The target is a DUF1798 family protein from Geomicrobium, possibly a single domain of it: MVQQLRERSLQLLSDVERAKQYHRQKQEGQSFSFEGTILPFVNEVQERVEVWRGEALAFAEENAMNTLNAVQIEHTYENMYVIPTESFQAHVREKRYEERIQAIYYVMELLFDEMNEKSNAD

The starting binder is a nanobody, numbered sequentially along its chain: QVKLEESGGGLVQAGGSLRLSCAASGRTSLLKEMGWFRQTPGKERELVAAIIVYDDSTHYADSVKGRFTISRDNAKSTVYLQMNSLKPEDTAVYYCAARTFFGDDLYWGPGTQVTVSS

This is the structural model for those sequences.
Amino acid sequence: MVQQLRERSLQLLSDVERAKQYHRQKQEGQSFSFEGTILPFVNEVQERVEVWRGEALAFAEENAMNTLNAVQIEHTYENMYVIPTESFQAHVREKRYEERIQAIYYVMELLFDEMNEKSNAD
Amino acid sequence: QVKLEESGGGLVQAGGSLRLSCAASGRTSLLKEMGWFRQTPGKERELVAAIIVYDDSTHYADSVKGRFTISRDNAKSTVYLQMNSLKPEDTAVYYCAARTFFGDDLYWGPGTQVTVSS
Repeated sequence: MVQQLRERSLQLLSDVERAKQYHRQKQEGQSFSFEGTILPFVNEVQERVEVWRGEALAFAEENAMNTLNAVQIEHTYENMYVIPTESFQAHVREKRYEERIQAIYYVMELLFDEMNEKSNAD
Repeated sequence: QVKLEESGGGLVQAGGSLRLSCAASGRTSLLKEMGWFRQTPGKERELVAAIIVYDDSTHYADSVKGRFTISRDNAKSTVYLQMNSLKPEDTAVYYCAARTFFGDDLYWGPGTQVTVSS
């Protein structure tokens, strides 16, 4: 359903913002509990993006997309899968980390544009 | 796009209270952050309070901490600013502002005047 995909996509965008905040705090020297913070957050995001991946691929197939395709969805899945873990690492390649986030936002914006187009097709 | 409309401004005596409201309409599901700024003639707009939509965390300017409270209606795209212990220095036009997940630009309301008399 388009509404489920929309809601899950919003949850993932919020996850990216939370991941960015954790990364900023880590770089400022904050420590995080592995079992209290890191593991629950990583598991939550990875489980959510697994469901999102299936929903997004089905949406793209059903709508014969010209601007959003399965490759972009798979790359977004891969980036979302990695981001929560990398956010807690002090020695992450910062340019690569930022590029993953930018790529996620690019695809998400395309996805929202297409979901709005389908909703307004009447 | 997102449209913002403030209400609740007015004239109040020093020591009094006002509650401002900001209703958002349009693509409100994309909202990331909402807040309040204020401006007096000849000065730049200054941040008063902000709330993060996805976790309700808040931030306040030092000049209003302990006196002002920002809050959000869970079911509505509406934010509130409860202003207590008002001082003449709080006199300003108060603007609601919002930011979405896409783009860096702030959306602004038209503003509401708050006047605190001595």

All structures and binding effects described here are computed, and none has been measured.

Round 1 makes the substitutions S29I and F102W, and the model says they greatly weaken the interface. In the starting binder, S29 in CDR1 only grazes target L10, while F102 in CDR3 lies against target L13, M108, E109 and F112. The variant cannot be placed reliably on the target. Both new side chains are larger, so crowding is plausible, but either could be responsible.

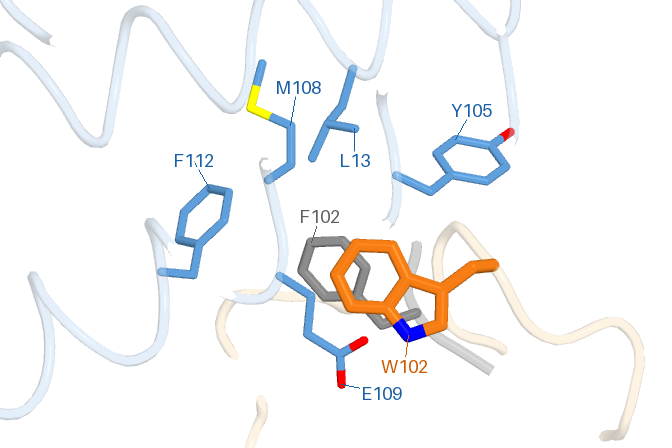
F102W beside target L13, Y105, M108, E109 and F112, with the old side chain gray, the new one orange and the target's residues blue. The close-ups each come from a single predicted structure, whose polar contacts are dashed; the text follows the consensus of the predictions, so the two can differ.

Round 2 brings F102Y and G103S to CDR3, a pair predicted to boost affinity greatly. The binder shifts on the target. Y102 leaves the phenylalanine's contacts with L13, M108 and F112, rests against target Y105 and E109, and hydrogen-bonds to E109 and, through a backbone contact, to Q102. Position 103 makes no lasting contact before or after.

In the new pose, binder R27 forms a salt bridge with target E109, S29 hydrogen-bonds to target D113, and L30 reaches target Y105, while F101 loses target S14. The tyrosine hydroxyl suits an acidic neighbor and may favor this arrangement, though S103 could also help by restricting the loop. Both substitutions are carried forward.

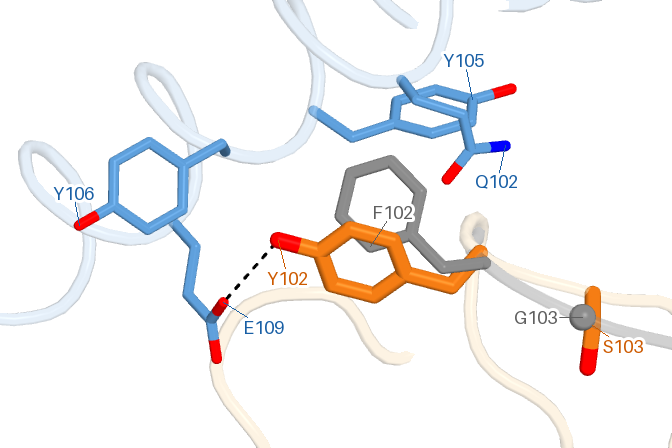
F102Y and G103S near target Q102, Y105, Y106 and E109, with the old binder laid onto the new pose.

Round 3 tests F101A, and the predicted binding verdict is much worse. In the best design so far, this CDR3 ring lies against target L13, E17 and Y105, spanning two helical stretches. With alanine there is no dependable pose, probably because a methyl group cannot fill the space the ring occupied.

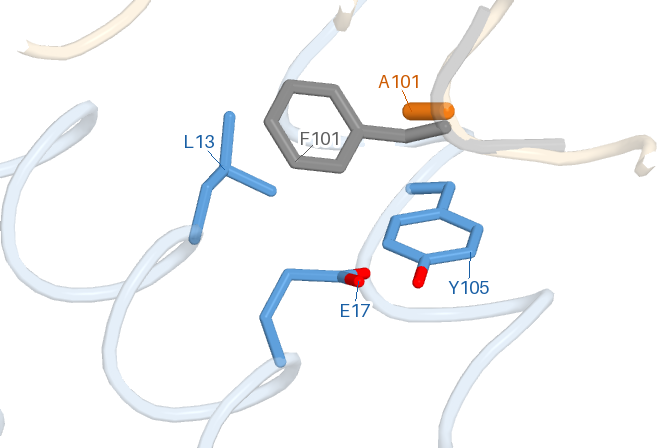
F101A near target L13, E17 and Y105, with the variant laid onto the earlier design's pose.

Round 4 combines R27Y and Y54W, which the model says severely weaken the interface. Binder R27 supplied a salt bridge to target E109, and Y54 in CDR2 covered target L10, S14 and E17. The variant's position is now uncertain. Tyrosine cannot replace the positive charge, and tryptophan may fit the helix surface poorly, but the two effects cannot be separated.

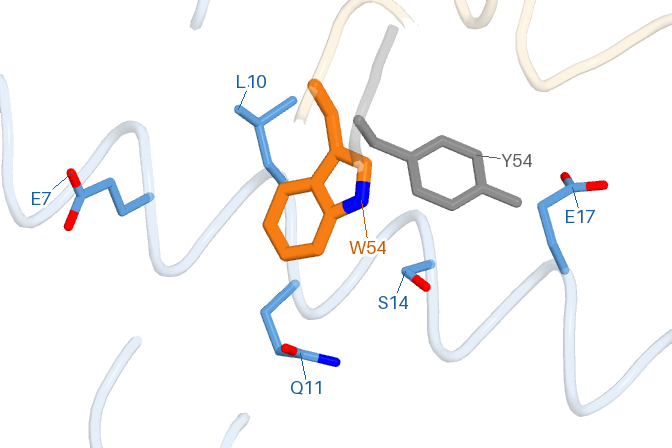
Y54W beside target E7, L10, Q11, S14 and E17.

Round 5 pairs F101Y with Y102L and is predicted to compromise affinity badly. Binder Y101 keeps the phenylalanine's contacts with target L13, E17 and Y105. L102 still touches target Y105 but loses Q102 and E109, since its side chain is shorter and cannot hydrogen-bond. Binder Y54 gains contact and a hydrogen bond with target Q11, without making up the difference. The visible losses point toward position 102, though they do not clear Y101.

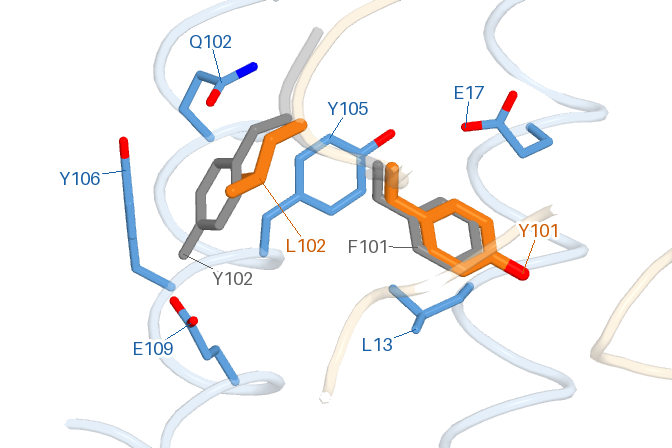
F101Y and Y102L among target L13, E17, Q102, Y105, Y106 and E109.

Round 6 makes S29A and Y102S, and predicted binding is far poorer. Binder A29 touches target E109 but cannot make the serine's hydrogen bond to D113. S102 retains only target Y105. Serine has a hydroxyl, as tyrosine does, but apparently holds it too close to the backbone to reach E109. Either loss could matter.

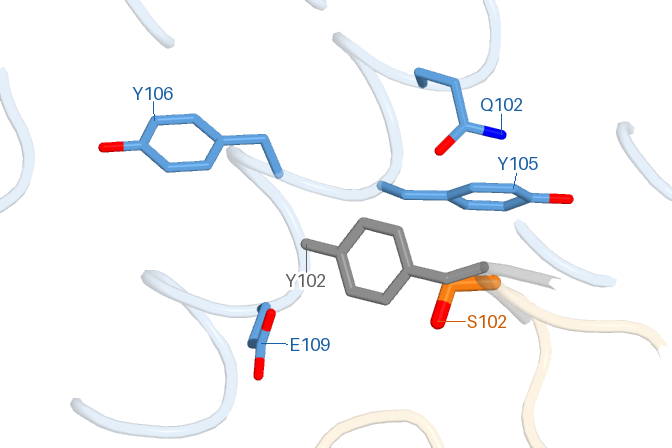
Y102S beside target Q102, Y105, Y106 and E109.

Round 7 introduces L30R and F101L, and the model finds a much weaker interface. Binder L30 in CDR1 sat among target Y105, M108, E109 and F112, and F101 against target L13, E17 and Y105. No clear pose emerges. Arginine brings a charge into a largely nonpolar patch, while leucine gives up a flat ring, and either may spoil the fit.

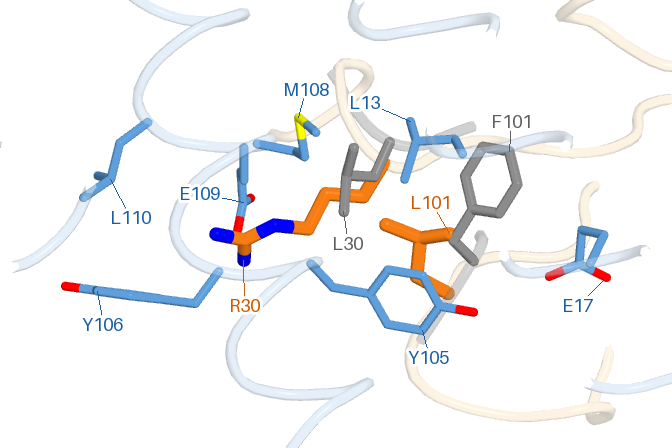
L30R and F101L near target L13, E17, Y105, Y106, M108, E109 and L110, with the variant laid onto the earlier design's pose.

Round 8 tries S29D with F101Y, at a large predicted cost in affinity. The model cannot settle on a complex. Aspartate puts a negative charge where binder S29 hydrogen-bonded to target D113, so repulsion is a reasonable suspect. Tyrosine at 101 preserved the contacts with target L13, E17 and Y105 in round 5, but it has not been tested alone.

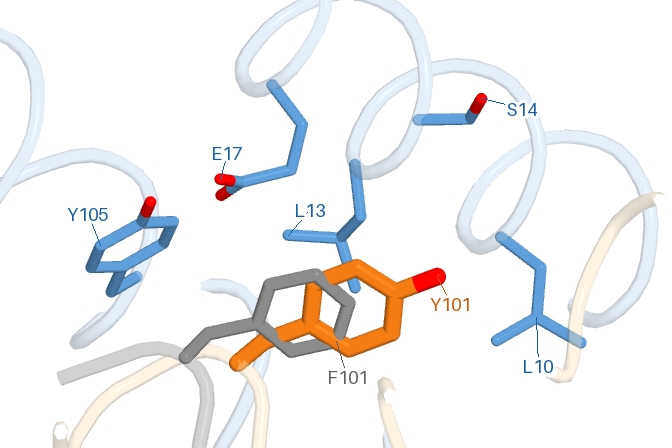
F101Y beside target L10, L13, S14, E17 and Y105.

Round 9 makes K32P and Y102L, and the computed binding verdict is much worse. Binder K32 in CDR1 lay against target E17 and formed a salt bridge with it. Proline removes that charge and constrains the backbone, while leucine removes the hydroxyl available to target E109. Y102L still allowed a pose in round 5 and this variant has no reliable one, suggesting that the proline adds damage.

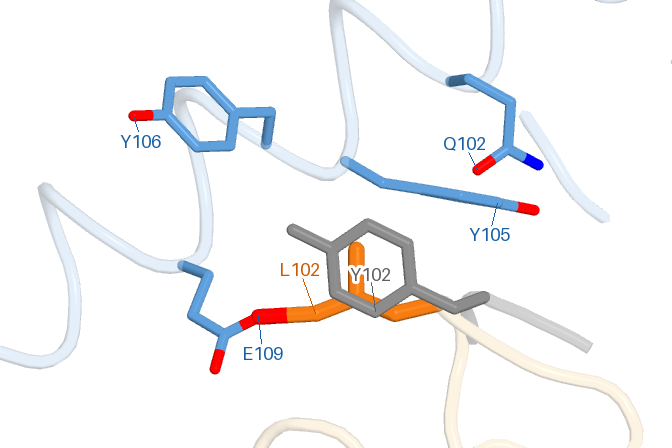
Y102L beside target Q102, Y105, Y106 and E109.

Round 10 tests S29F alone, and the model says it sharply weakens the interface. The small binder serine hydrogen-bonded to target D113, and with phenylalanine the binder cannot be placed with confidence. Here the effect belongs to one position. The lost bond, the added bulk or both could explain it.

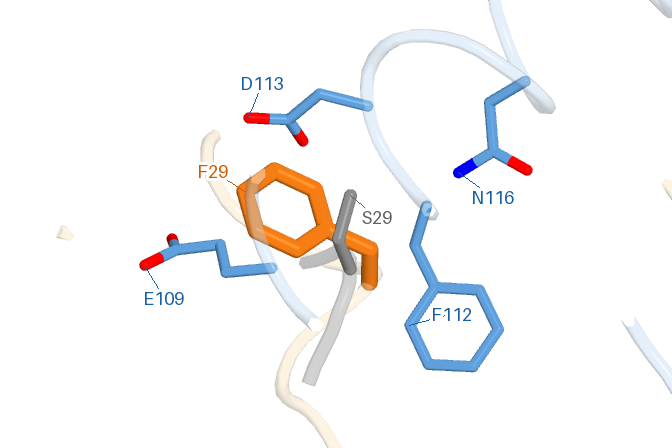
S29F near target E109, F112, D113 and N116, with the variant laid onto the earlier design's pose.

Round 11 combines S29R and Y102F, which are predicted to reduce affinity greatly. No trustworthy pose remains. Arginine might seem a good partner for target D113, but it is far longer than the serine that bonded there. Phenylalanine keeps the ring at binder position 102 and drops the hydroxyl available to target E109. A complementary charge and a conserved ring are not enough in this pairing.

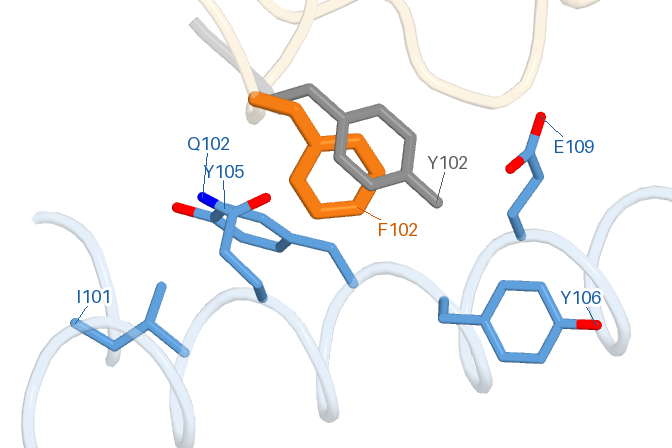
Y102F near target I101, Q102, Y105, Y106 and E109, with the variant laid onto the earlier design's pose.

Round 12 makes Y54N, and predicted binding worsens greatly. Binder Y54 covered target L10, S14 and E17, and the asparagine variant has no well-defined placement. Those residues run along one face of a helix, and a short amide probably cannot cover them as a broad ring does.

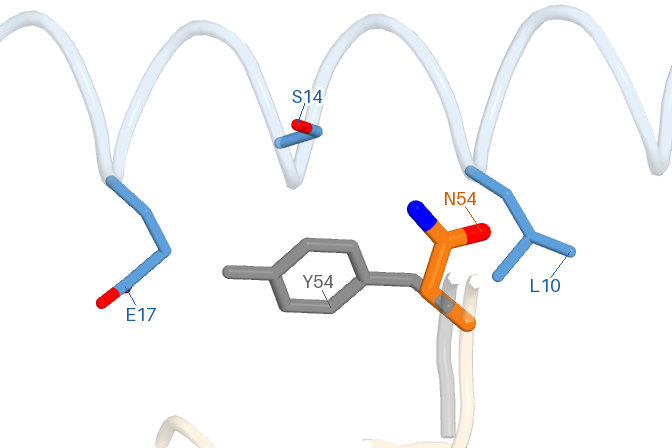
Y54N near target L10, S14 and E17, with the variant laid onto the earlier design's pose.

Round 13 pairs S29N with F101L, and the model reports a far weaker interface, with no reliable pose. Asparagine can donate hydrogen bonds, but its shape may not reproduce the serine's bond to target D113. Leucine is nonpolar, but may cover target L13, E17 and Y105 less well than F101 did. Conserving only the general character of both side chains falls short.

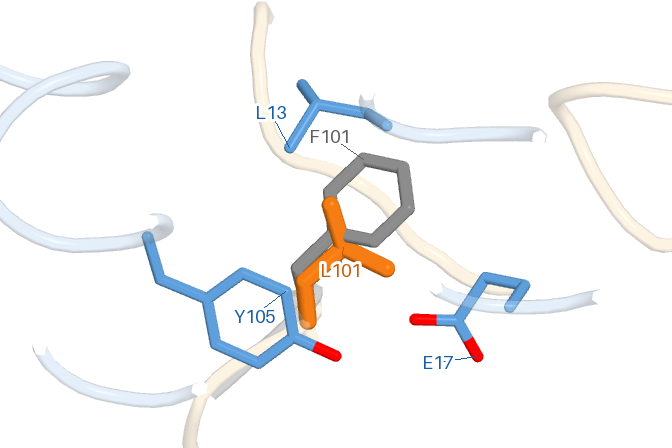
F101L beside target L13, E17 and Y105.

Round 14 combines Y54N and Y102S, a pair expected to compromise affinity severely. Binder N54 keeps only target L10, losing S14 and E17. S102 keeps only target Y105, losing Q102 and E109. A new salt bridge from binder D104 to target K20 does not compensate for the two missing rings. The contacts do not explain why this pair yields a pose when Y54N alone does not.

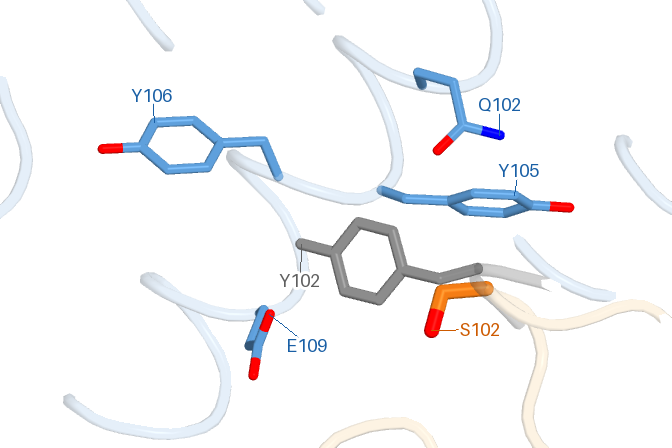
Y102S, made together with Y54N, beside target Q102, Y105, Y106 and E109.

Round 15 makes S29H and K32Q, and the predicted verdict is much poorer binding. Histidine puts a ring where binder S29 bonded to target D113, and glutamine, though long and polar, lacks the charge for the salt bridge to target E17. The binding pose becomes uncertain, perhaps because both of these CDR1 links to acidic residues are disturbed.

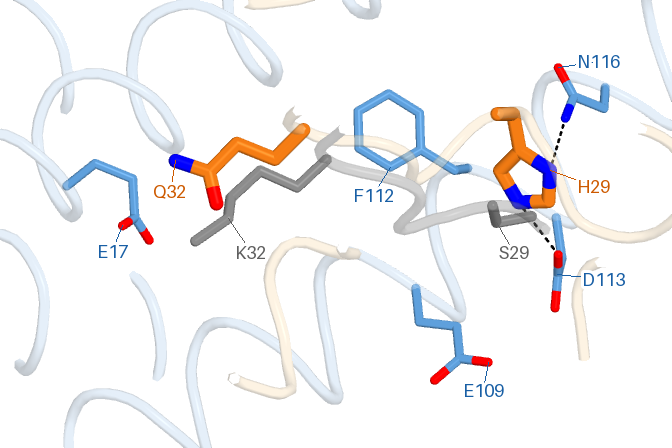
S29H and K32Q near target E17, E109, F112, D113 and N116.

Round 16 tests V53T, and the model says it strengthens the interface. Neither valine nor threonine at this CDR2 position makes steady contact with the target, although binder L30 now reaches target L13. Threonine keeps the branched shape and adds a hydroxyl, which may adjust the neighboring loops. Any such effect is indirect, and the contacts do not establish it. V53T is carried forward.

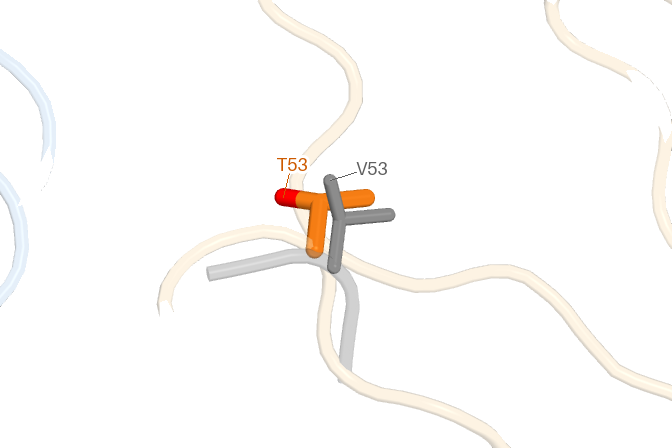
V53T, with no target residue close enough to be drawn.

Round 17 introduces L30M and I52K, which are predicted to raise affinity. Binder L30 was touching target L13, Y105, E109 and F112, and M30 keeps these while adding M108. A longer, flexible nonpolar chain plausibly fits this patch more fully. Position 52 in CDR2 has no lasting target contact with either side chain, but an indirect contribution from lysine cannot be excluded. Both substitutions join the best design so far.

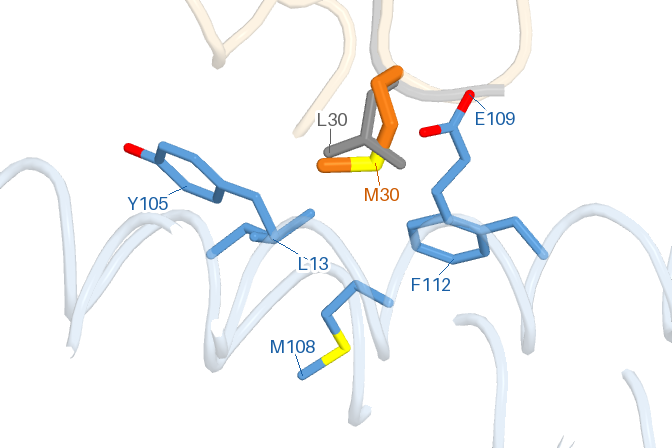
L30M among target L13, Y105, M108, E109 and F112.

Round 18 makes K32W and Y102F, and computed binding is far worse, with no dependable pose. Binder K32 sat near the like charge of target K20, but tryptophan removes the salt bridge to E17 along with that possible repulsion. In the best design so far, binder Y102 lies against target Y105 and E109 and hydrogen-bonds to E109 and the backbone of Y105. Phenylalanine has no hydroxyl for such bonds, so both changes give up polar contacts.

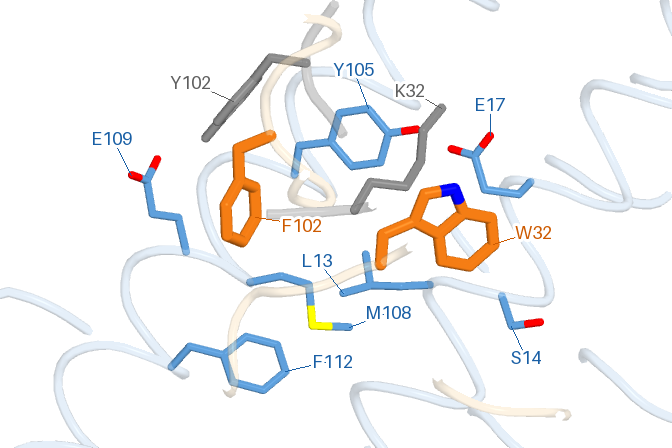
Y102F and K32W, shown with target L13, S14, E17, Y105, M108, E109 and F112.

Round 19 pairs M30L with Y102R, and the model says they greatly weaken the interface. Binder L30 keeps target Y105, E109 and F112 but loses L13 and M108. R102 touches target Y105 and Y106 and forms a salt bridge with E109, while the hydrogen bond to the Y105 backbone disappears. The new charge pair does not offset the losses, whose blame cannot be divided between the substitutions.

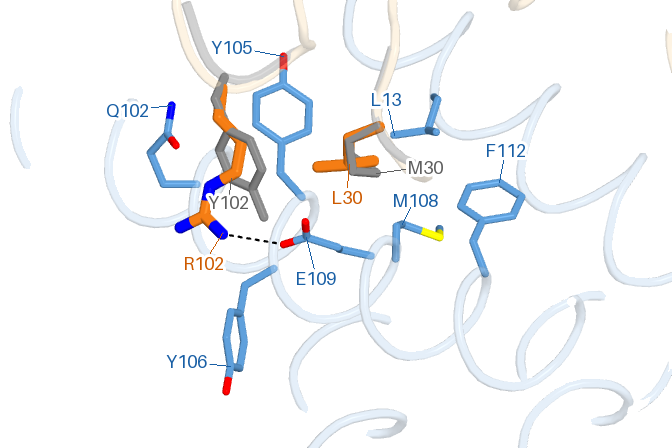
M30L and Y102R among target L13, Q102, Y105, Y106, M108, E109 and F112.

The best design overall comes from round 17 and carries L30M, I52K, V53T, F102Y and G103S. Its modelled interface is confident, and it is predicted to bind far better than the start: QVKLEESGGGLVQAGGSLRLSCAASGRTSMLKEMGWFRQTPGKERELVAAIKTYDDSTHYADSVKGRFTISRDNAKSTVYLQMNSLKPEDTAVYYCAARTFYSDDLYWGPGTQVTVSS

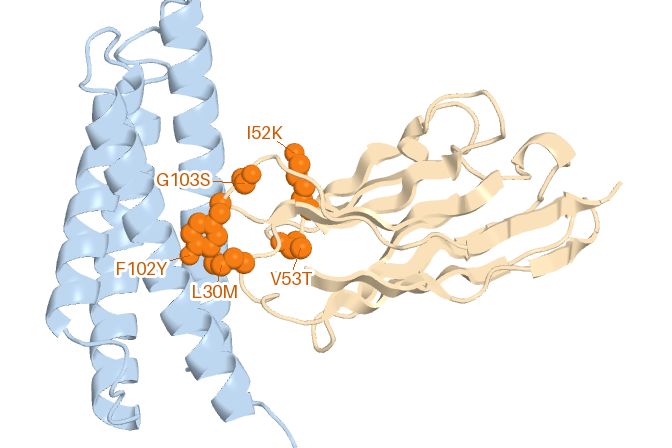
The whole final complex, with the target pale blue, the binder pale orange and the side chains that differ from the start as orange spheres.

On this target, the predictions favor a binder that covers a largely nonpolar helical patch and pairs with the acidic residues around it. Binder position 30 suits a flexible nonpolar side chain, with methionine reaching target L13, Y105, M108, E109 and F112. Rings are favored at three binder positions: phenylalanine at 101 against target L13, E17 and Y105, tyrosine at 54 across S14 and E17, and tyrosine at 102, which combines contact with Y105 and hydrogen bonding to E109.

Around these, the predictions favor binder R27 and K32 opposite target E109 and E17, and a small serine at 29 bonding to D113. The best design also has K52, T53 and S103 outside the direct interface, though only T53 was shown to help on its own.

The clearest things to avoid are a bulky ring at binder position 29 and small side chains at 54 or 101, each tested singly. Paired substitutions also argue, less directly, against removing the charges at 27 and 32, putting a charge at 30, or replacing the tyrosine at 102, even with a residue that gains a salt bridge.